# Designing an antibody against a single-stranded DNA-binding protein

How does a binder fit a surface where positive and negative charges sit side by side? A charge that attracts one neighbour may repel the next, and every polar group taken out of water needs a new partner. That is the problem at this site, a patch of strands and loops on a single-stranded DNA-binding protein from Oxalobacteraceae. All structures and binding effects here are computed, not measured.

Target sequence: MSAPADNKNKALISGRIDAIRSYSTQGGERYETRVIQPAADQYSSPSAVAITSKKRIGGKGEDINVLVTVAGFKDSWTDKSSGEVQQTARNTLYAVE

Starting antibody Fv: VH: QVQLVQSGAEVKKPGSSVKVSCKASGGTFSSLTTSWVRQAPGQGLEWMGWINAKDGFTNYAQKFQGRVIITADESSNTAYMELNSLKSEDTAVYYCAKQPAPEKPSGHGDSRNDGLIWGQGTMVTVSS VL: DIVLTQTPLSLPVSLGDQASISCRSSQSLVFWDGNTYLHWYLQKPGQSPKLLIYKVSNRASGVPDRFSGSGSGTDFTLKISRVEAEDLGVYFCSQIGEDNIITFGAGTKLELK

Folding the sequences together gives this model.
């Protein structure tokens, strides 16, 4: 651990890389990696999470453990049926690089 | 202006190989990924694969797996597409394409742009 | 695999007509980040494709406002409010999905009747 004492809003994501997509931003190229996490038991479903990073964090089919920062931001949309603006939050997992 | 300039037209015999180059110049590319797309005469567009020049990773369309080799030289901003075991059905214009730098300030959602800028195309004719 | 089906394949018009081109996907194009990476290109005769519309409805730089895109999920439309001579050519829809795999529609040729 290069930065002891502050683990606020962090998580360890374990699973297998299922898909990767890259895209451009003004700050450079970004990767979005879909990780499938196995079900905890026979009564649960596998989950999928997406991790955003500046560098490729692995290849398709690879098992990984990646520390992420859990972040989010406000978002909105307009309900077509009512014309009302709706508010939400969008959660993002950022790889700690 | 961002530009992609490709190598010149080629005439090839069946069974041979072709290697087309694509040099990026005249602007800022935030994406290091170059895609290759071909268009047979009078036909639509067919994605062949891509390479990321920074880490060397590739993804090839299943149809071309085993016949196509896509490479890149990051220092010269040049990507290459080699297609082996040519057949007459490979007669086509071959395009490279890349994402330019986004025009709007970055963020998730609306500023994200996966649209492509295309090279001028390289005609490859395969005939006996 | 995702299949994009364009209709019509040929669209004869007179200058000044409104034109409408459909692109239908075999499955939803809503990506896991909530965005829809459905794009429209124009290929004029003898030229490479040029980006017109990205992410369903966003006009690329320098594209006139007579071009508009709409749709969601599996059904998408490109409209030209008043066709000009410079608009003639073949229009392609395209999508980019997981692993940056790219799919194209077969194209719609906009031509003078």
């Amino acid at each position: 651990m290069s930065a002891p004492a502050d683990n606020k809003n962090k998580a360890l994501i374990s699973g297998r890389i299922d898909a990767i997509r890259s895209y451009s931003t003004q700050g450079g190229e970004r990767y979005e990696t879909r990780v499938i996490q196995p079900a905890a038991d026979q009564y649960s479903s596998p989950s999928a999470v997406a991790i955003t990073s500046k560098k490729r964090i692995g290849g398709k089919g690879e098992d990984i453990n990646v520390l992420v920062t859990v972040a989010g931001f406000k978002d909105s949309w307009t309900d077509k049926s009512s014309g009302e603006v709706q508010q939400t939050a969008r959660n993002t997992l950022y790889a700690v690089e | 202006q961002v530009q992609l300039v490709q190598s010149g037209a080629e005439v090839k015999k069946p069974g041979s190989s072709v290697k087309v180059s694509c040099k990026a110049s005249g602007g800022t590319f935030s994406s290091l990924t170059t895609s290759w797309v071909r268009q047979a005469p009078g036909q639509g567009l067919e994605w062949m694969g891509w390479i990321n020049a920074k880490d060397g990773f590739t993804n090839y369309a299943q149809k071309f797996q085993g016949r196509v080799i896509i490479t890149a030289d990051e220092s010269s901003n040049t990507a290459y597409m080699e297609l082996n075991s040519l057949k007459s059905e490979d007669t086509a214009v071959y395009y490279c394409a890349k994402q330019p730098a986004p025009e709007k300030p970055s963020g998730h959602g609306d500023s994200r742009n996966d649209g492509l800028i295309w090279g001028q195309g390289t005609m490859v004719t395969v005939s006996s | 695999d995702i299949v994009l089906t364009q209709t019509p394949l040929s669209l004869p018009v007179s200058l000044g007509d409104q034109a409408s081109i459909s692109c239908r996907s075999s499955q939803s194009l809503v990506f896991w980040d909530g965005n829809t990476y459905l794009h429209w290109y124009l290929q004029k005769p003898g030229q490479s494709p040029k980006l017109l519309i990205y992410k369903v409805s966003n006009r690329a730089s320098g594209v006139p406002d007579r071009f508009s895109g709409s749709g969601s999920g599996t059904d998408f439309t490109l409209k030209i409010s008043r066709v000009e001579a410079e608009d003639l050519g073949v229009y392609f829809c395209s999508q980019i999905g997981e692993d940056n795999i790219i799919t194209f529609g077969a194209g719609t040729k906009l031509e003078l009747k």

Binder residues carry H: or L: for the heavy or light chain, and unprefixed residues belong to the target. Numbering is sequential along each chain. Each step modifies the best design so far and is compared with it.

## Step 1

What do you predict H:S31R, H:R112S and L:N100W do to target engagement?

Result: Probably much weaker engagement, with no reliable pose. In the starting design, the backbone of H:Ser31 in CDR-H1 hydrogen-bonds to Ser24. H:Arg112 in CDR-H3 pairs with Glu32, while L:Asn100 in CDR-L3 rests on Arg21 and bonds to the Ser22 backbone. Added bulk or lost polar partners could each be responsible. The starting design stays.

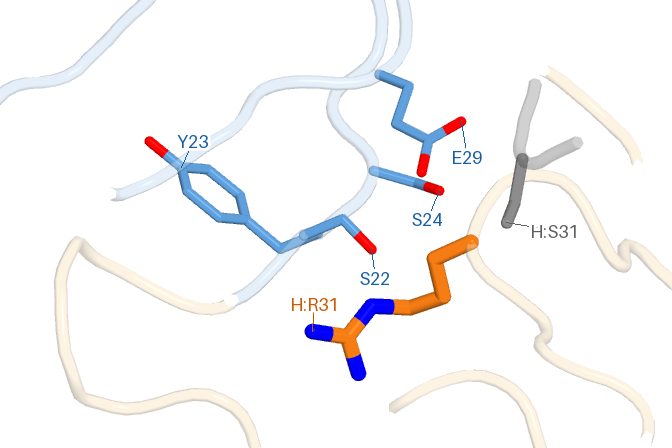
H:S31R near Ser22, Tyr23, Ser24 and Glu29, with the old side chain gray, the new one orange and target residues blue. Dashes in these pictures mark polar contacts in a single prediction; the text follows the consensus of the predictions, so the two can differ.

## Step 2

Say we engineer in H:F57Y, L:Y37I and L:D99S. Gain, loss, or no real change?

Result: A large predicted loss, and the binder cannot be placed with confidence. H:Phe57 in CDR-H2 normally lies against Arg56, and L:Tyr37 in CDR-L1 against Arg21. L:Asp99 bonds to the Ile20 backbone and forms a salt bridge with Lys60. Serine lacks the charge for that bridge and isoleucine offers arginine no ring, so either may contribute.

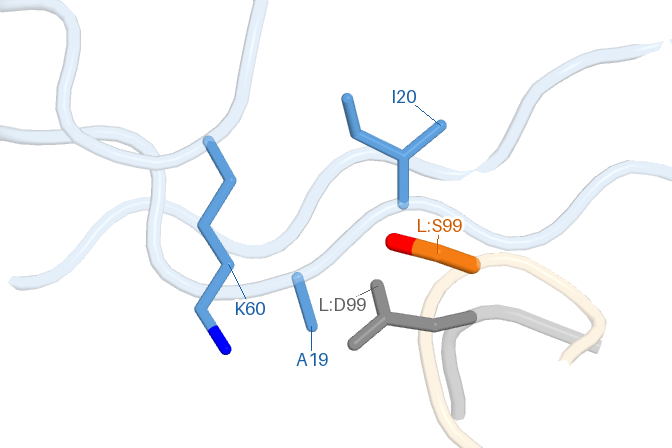
L:D99S beside Ala19, Ile20 and Lys60.

## Step 3

Is binding better after H:K104R, H:G109Q and L:W32K, or not?

Result: Not. It is predicted to be far worse, with no dependable pose. H:Lys104 contacts Gln26 through its backbone, and H:Gly109 has no steady contact. L:Trp32 covers Ala19, Glu32 and Arg34 and hydrogen-bonds to Glu32. A lysine there gives up a broad ring and brings positive charge near Arg34, a plausible but unisolated cause.

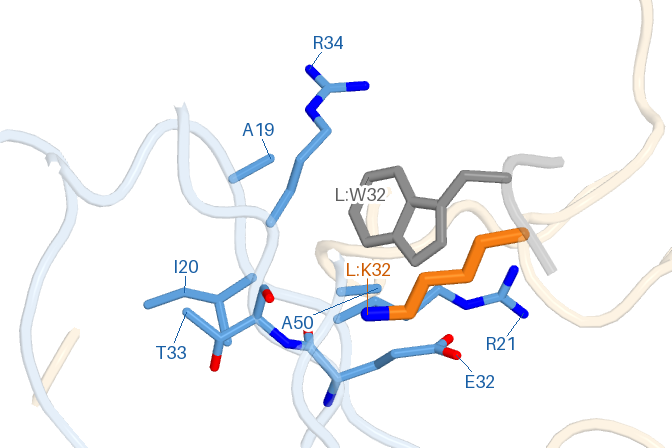
L:W32K near Ala19, Glu32 and Arg34, with the variant laid onto the earlier design's pose.

## Step 4

Before H:L32H and H:R112Y go on the order sheet, do they hurt binding?

Result: No, they are predicted to help. H:Arg112 paired with Glu32 but also sat close to the like-charged Arg21. Tyrosine keeps the packing on Tyr23 and adds Thr25. Meanwhile H:His32 only grazes Glu29, where leucine made a backbone hydrogen bond, and L:Trp32 loses its bond to Glu32. Less repulsion and broader packing may outweigh those losses. Both substitutions carry forward.

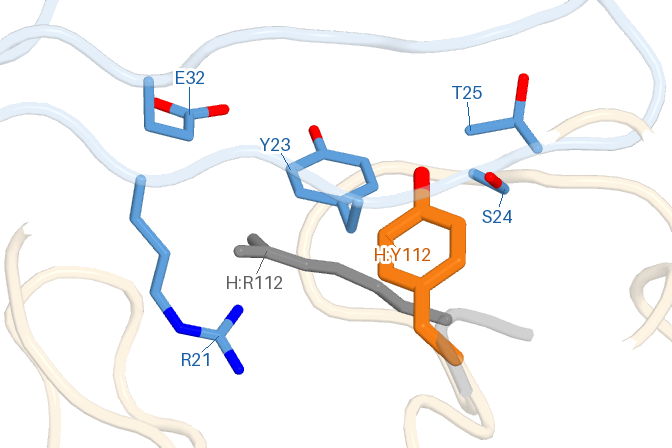
H:R112Y among Arg21, Tyr23, Ser24, Thr25 and Glu32.

## Step 5

How would you expect engagement to respond to H:S30N, H:A101P and L:E98D?

Result: Probably stronger engagement. H:Ser30 hardly reaches the target in the preceding design, whereas the longer asparagine bonds to the Thr25 backbone and packs against Gly28. L:Asp98 keeps glutamate's contact with Ala19 and bridge to Arg34, and L:Trp32 gains Ala50. H:Pro101, like alanine, makes no steady contact, though it might stiffen CDR-H3. Credit cannot be divided, and all three are kept.

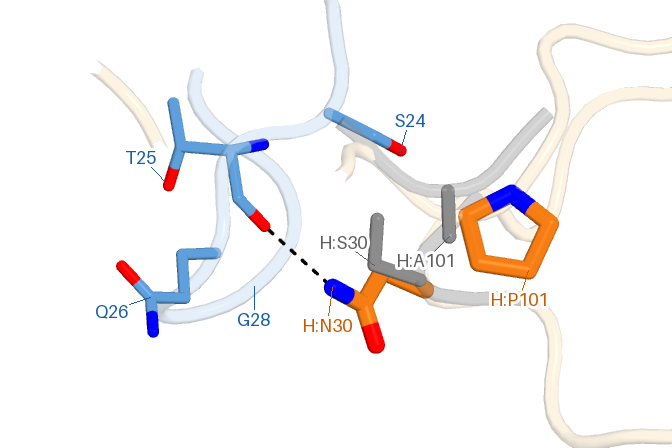
H:S30N and H:A101P with Ser24, Thr25, Gln26 and Gly28.

## Step 6

Suppose we introduce H:Q99D, L:Y37D and L:I96V. Does binding rise, fall or hold?

Result: It falls steeply in the prediction. H:Asp99 bonds to Ser24 but loses glutamine's bond to that residue's backbone. L:Val96 barely meets Arg21, to which isoleucine made a backbone hydrogen bond. L:Asp37 trades ring packing for a salt bridge with Arg21, and L:Asp98 gains one with Lys60.

However, H:Asp114 loses its bridge to Arg21, H:Asp55 its bridge to Arg56, and H:Ser31 its bond to Ser24. New ion pairs apparently do not repay the disruption around them.

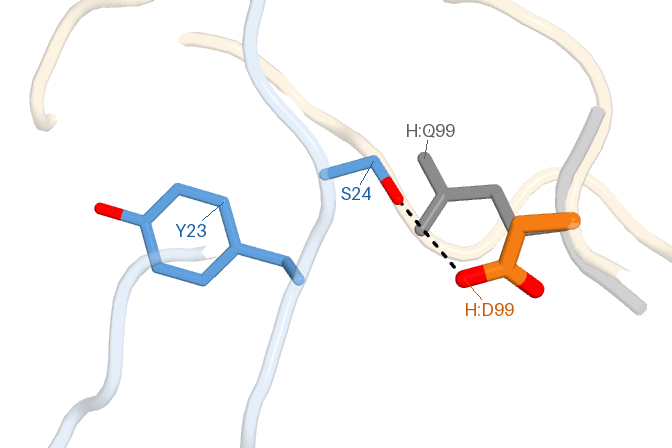
H:Q99D beside Tyr23 and Ser24.

## Step 7

Do L:W32I, L:I96E and L:N100E improve binding, or not?

Result: They do not. Predicted binding is far worse, and no convincing pose emerges. Isoleucine replaces the ring lying on Arg34 and Ala50. The glutamates replace L:Ile96 and L:Asn100, which both contact Arg21. Acids might seem natural there, but they could crowd each other, and glutamate cannot donate a side-chain hydrogen bond to Ser22 as asparagine can.

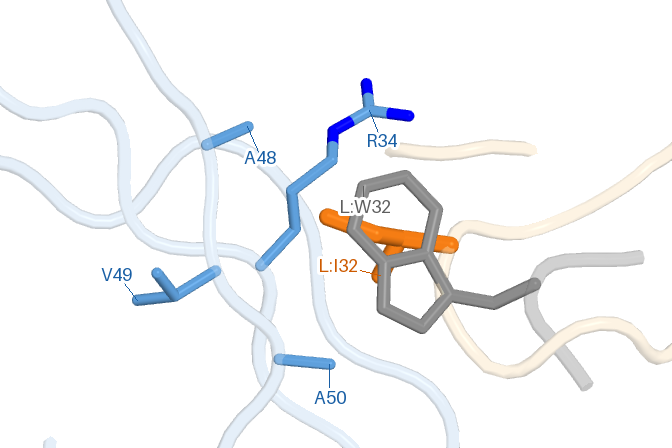
L:W32I near Arg34, Ala48, Val49 and Ala50.

## Step 8

Would ordering H:D110T, H:D114Q and L:D99S cost us binding?

Result: Yes, predicted binding suffers badly, leaving the pose uncertain. H:Asp110 has no steady contact, but H:Asp114 pairs with Arg21 and L:Asp99 with Lys60. Neutral replacements can form neither salt bridge, which is a likely explanation. L:D99S also appeared in step 2, again with other substitutions.

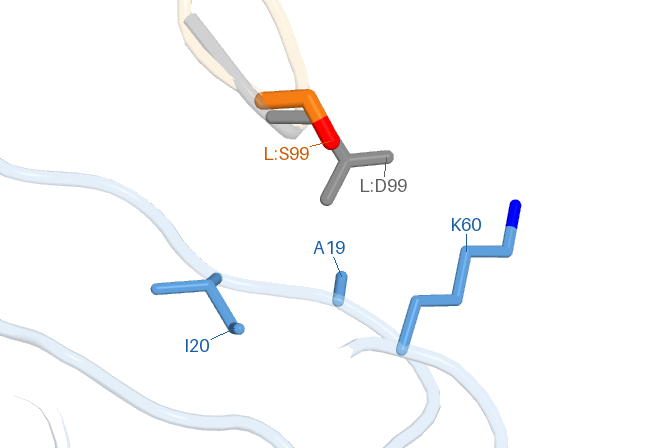
L:D99S with Ala19, Ile20 and Lys60.

## Step 9

What consequence for engagement do you predict from H:G109N, L:I96M and L:N100V?

Result: Probably far weaker engagement, without a trustworthy pose. H:Gly109 only brushes Phe73, and L:Ile96 bonds to Arg21 through its backbone, so their contacts explain little. L:Asn100 hydrogen-bonds to Ser22 and its backbone, and valine has no polar side chain to offer in its place.

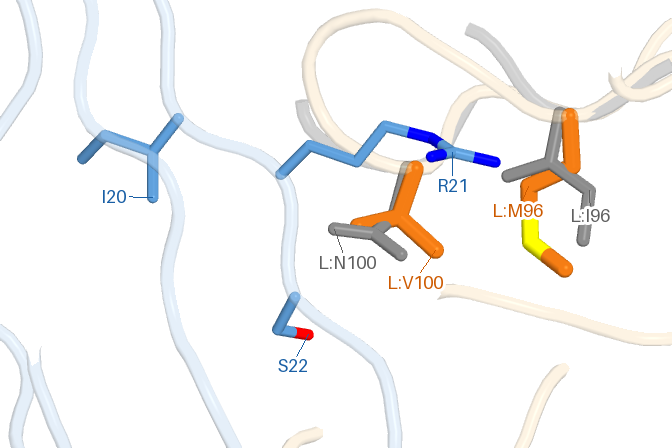
L:N100V and L:I96M near Ile20, Arg21 and Ser22, with the variant laid onto the earlier design's pose.

## Step 10

Say we build in H:D110M and L:N100G. Gain, loss, or little difference?

Result: A heavy predicted loss, with the binder's position unresolved. Glycine removes the L:Asn100 side chain from Arg21 and Ser22 and may loosen the loop. Since H:Asp110 makes no steady contact, the asparagine is the likelier culprit, although an effect on CDR-H3 shape remains possible.

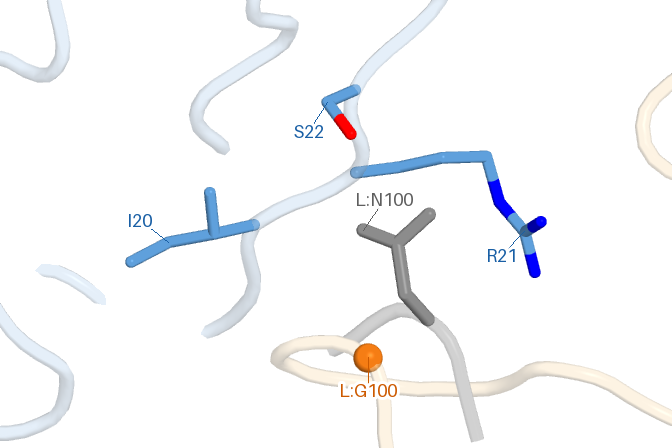
L:N100G beside Ile20, Arg21 and Ser22.

## Step 11

Is binding any better with H:N52I, H:F57Q and H:D110W?

Result: No, it is modelled as much worse, and no firm pose is found. H:Asn52 in CDR-H2 hydrogen-bonds to Glu29 and Tyr31, which isoleucine's side chain cannot do. Glutamine removes the ring against Arg56, and tryptophan adds bulk at a position without steady contact. Any of these could matter.

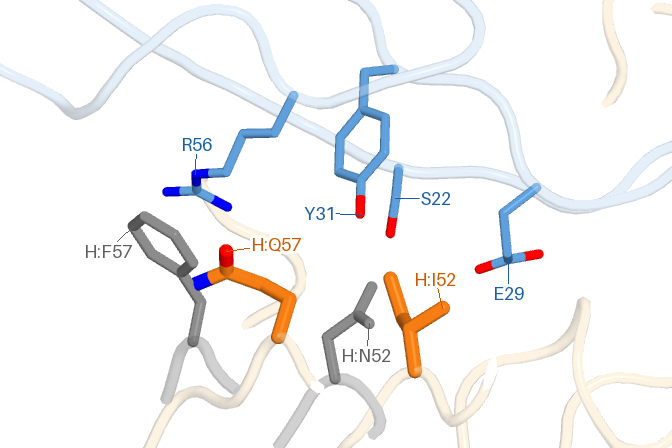
H:N52I and H:F57Q with Ser22, Glu29, Tyr31 and Arg56.

## Step 12

Before we order H:F57I and L:N100H, should we expect harm?

Result: Yes, predicted binding suffers greatly, and the pose is again unreliable. Isoleucine lacks the flat face that H:Phe57 presents to Arg56. Histidine is polar, but may not reproduce the geometry of L:Asn100 against Ser22. Large, small, acidic and nonpolar replacements of this asparagine have all accompanied severe predicted losses, though never alone.

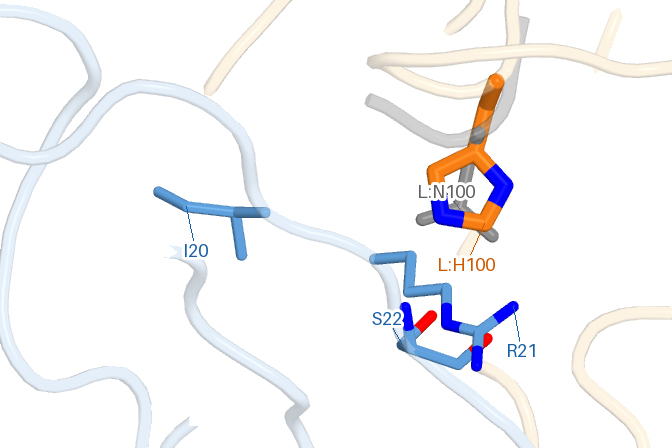
L:N100H near Ile20, Arg21 and Ser22.

## Step 13

What is your forecast for engagement with H:Q99K, L:W32F and L:Y37D?

Result: Probably stronger engagement, in a shifted pose. H:Lys99 bonds to Ser22 and its backbone, where glutamine held Ser24. L:Phe32 extends tryptophan's packing on Arg34 and Ala50 to Ala19, Glu32 and Thr33. L:Asp37 still packs on Arg21 and adds a salt bridge. H:Tyr112 now lies along Ser24, Thr25 and Gln26, while the links from H:Asn30 to Thr25, H:Ser31 to Ser24 and H:Asp55 to Arg56 disappear.

L:Y37D was also part of the predicted loss in step 6, so its value may depend on its neighbours. All three substitutions carry forward.

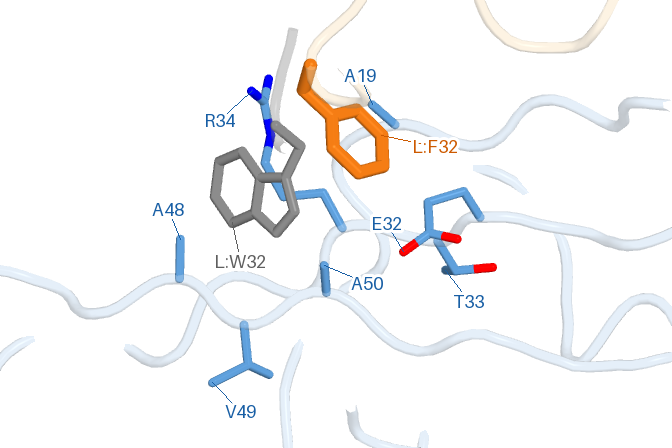
L:W32F against Ala19, Glu32, Thr33, Arg34 and Ala50.

## Step 14

If we engineer in H:N52M, H:D55Y and H:F57Q, do we gain, lose or break even?

Result: A large predicted loss, as the pose moves. H:Met52 touches Tyr31 without asparagine's hydrogen bond. H:Gln57 keeps Arg56 but loses Gly58. H:Tyr55 packs on Lys55 and Arg56, more than aspartate did, and H:Lys99 gains a bridge to Glu29. Yet H:Asn30 leaves Gly28, and L:Phe31 leaves Ala19 and Ile20. Remodelling CDR-H2 seems to unsettle distant contacts too.

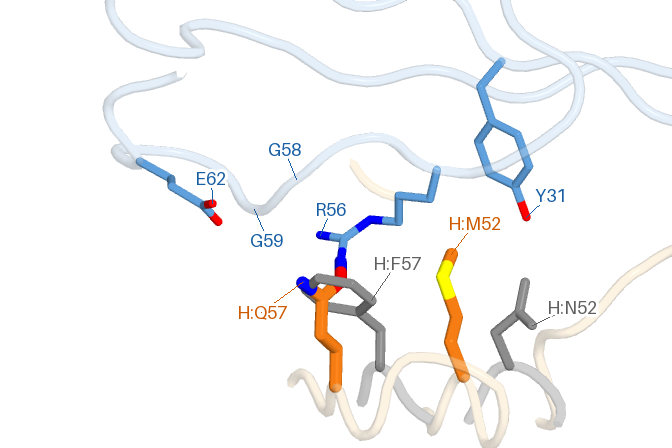
H:F57Q and H:N52M near Tyr31, Arg56, Gly58, Gly59 and Glu62.

## Step 15

Is binding better after H:N30S, H:N113S and L:D98E?

Result: No, it is predicted to be worse. H:Ser30 loses asparagine's packing on Gly28, and H:Ser113 skims Ser24 just as asparagine did. L:Glu98 pairs with Arg34, giving up aspartate's hold on Lys60 and the Ile20 backbone. H:Asp55 regains Arg56 and L:Phe32 gains Ile20 and Arg21, but L:Phe31 loses Ala19 and Ile20, and L:Asn35 loses Arg21. Two of these substitutions reverse step 5, supporting the idea that at least one of those changes helps.

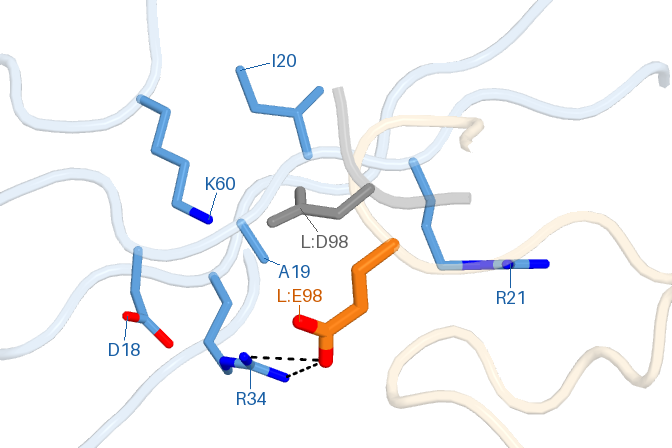
L:D98E with Ala19, Ile20, Arg34 and Lys60.

## Step 16

Before H:K99R, H:D114I and L:V30E join the order, do they damage binding?

Result: Yes, severely in the prediction, and the pose shifts. H:Asp114 now packs on Tyr23 and Ser24 and bonds to Ser24 and its backbone, whereas isoleucine makes no steady contact. H:Arg99 keeps the Ser22 backbone bond and trades the other Ser22 bond for a bridge to Glu29. L:Glu30, like valine, has no steady contact.

CDR-H1 gains hydrogen bonds, but contacts with Gln26, Ala19 and Arg21 are lost elsewhere. Removing the aspartate is a plausible main cause.

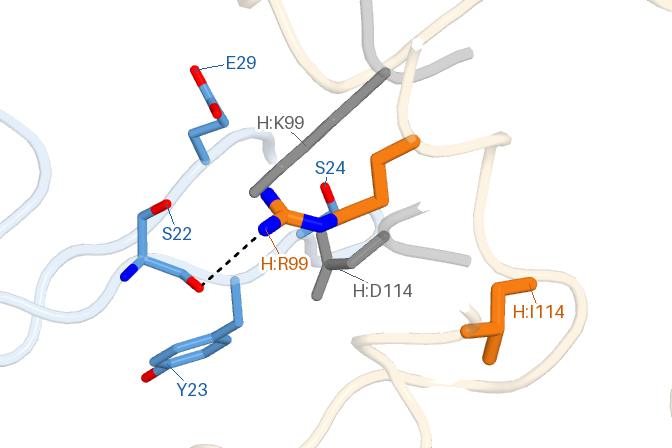
H:K99R and H:D114I near Ser22, Tyr23, Ser24 and Glu29.

## Step 17

What do you predict for engagement after H:F57Y and L:D99E?

Result: Probably no real change. H:Tyr57 stays on Arg56 but loses Gly58. L:Glu99 preserves the backbone-to-backbone bond with Ile20 and swaps aspartate's bridge to Arg56 for packing and a backbone bond at Lys60, where L:Asp98 loses its packing. These trades appear to balance, suggesting that H:F57Y alone does not explain step 2. Neither substitution is kept.

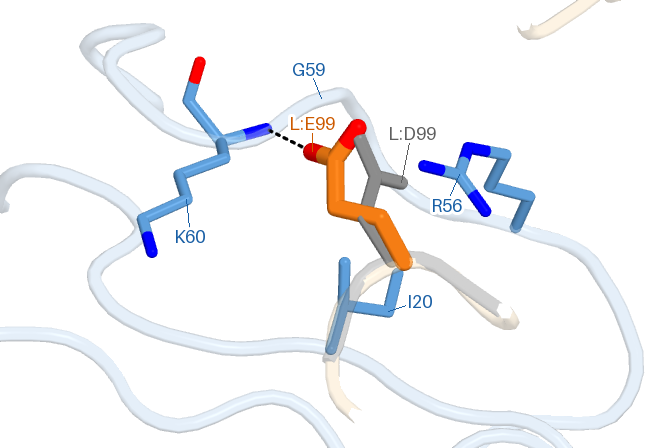
L:D99E with Ile20, Arg56, Gly59 and Lys60.

## What the predictions favor

The best design overall comes from step 13. It carries H:S30N, H:L32H, H:Q99K, H:A101P, H:R112Y, L:W32F, L:Y37D and L:E98D. It is predicted to bind far better than the starting design, although its modelled interface is only moderately certain.

Final sequence: VH: QVQLVQSGAEVKKPGSSVKVSCKASGGTFNSHTTSWVRQAPGQGLEWMGWINAKDGFTNYAQKFQGRVIITADESSNTAYMELNSLKSEDTAVYYCAKKPPPEKPSGHGDSYNDGLIWGQGTMVTVSS VL: DIVLTQTPLSLPVSLGDQASISCRSSQSLVFFDGNTDLHWYLQKPGQSPKLLIYKVSNRASGVPDRFSGSGSGTDFTLKISRVEAEDLGVYFCSQIGDDNIITFGAGTKLELK

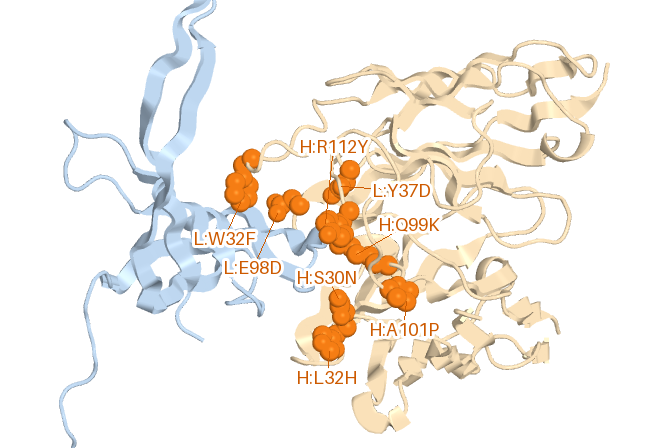
The final complex, with the target pale blue, the binder pale orange and side chains that differ from the start shown as orange spheres.

Because substitutions came in groups, preferences at single positions remain inferences. The interface centres on the strand from Ala19 to Ser24. The predictions favor acids at L:Asp33 and L:Asp37 to pair with Arg21, alongside packing from L:Phe31 and backbone bonds from L:Asn35 and L:Ile96. They favor hydrogen-bonding side chains at L:Asn100 and H:Lys99 for Ser22, and at H:Asp114 for Ser24.

Around that centre, they favor aromatic rings: L:Phe32 over Ala19, Arg34 and Ala50, H:Tyr112 along Ser24 to Gln26, and phenylalanine or tyrosine in place against Arg56, where H:Phe57 sits. H:Asn52 supplies an amide for Tyr31, and H:Asn30 reaches Gly28. Near Ile20 and Lys60 they favor the short L:Asp98, with either acid apparently tolerated in place of L:Asp99.

The predictions argue against replacing L:Asn100, removing the acids at H:Asp114 or L:Asp99, and exchanging the rings of L:Phe32 or H:Phe57 for nonaromatic side chains. They also caution against adding a salt bridge at the expense of the hydrogen bonds and packing around it.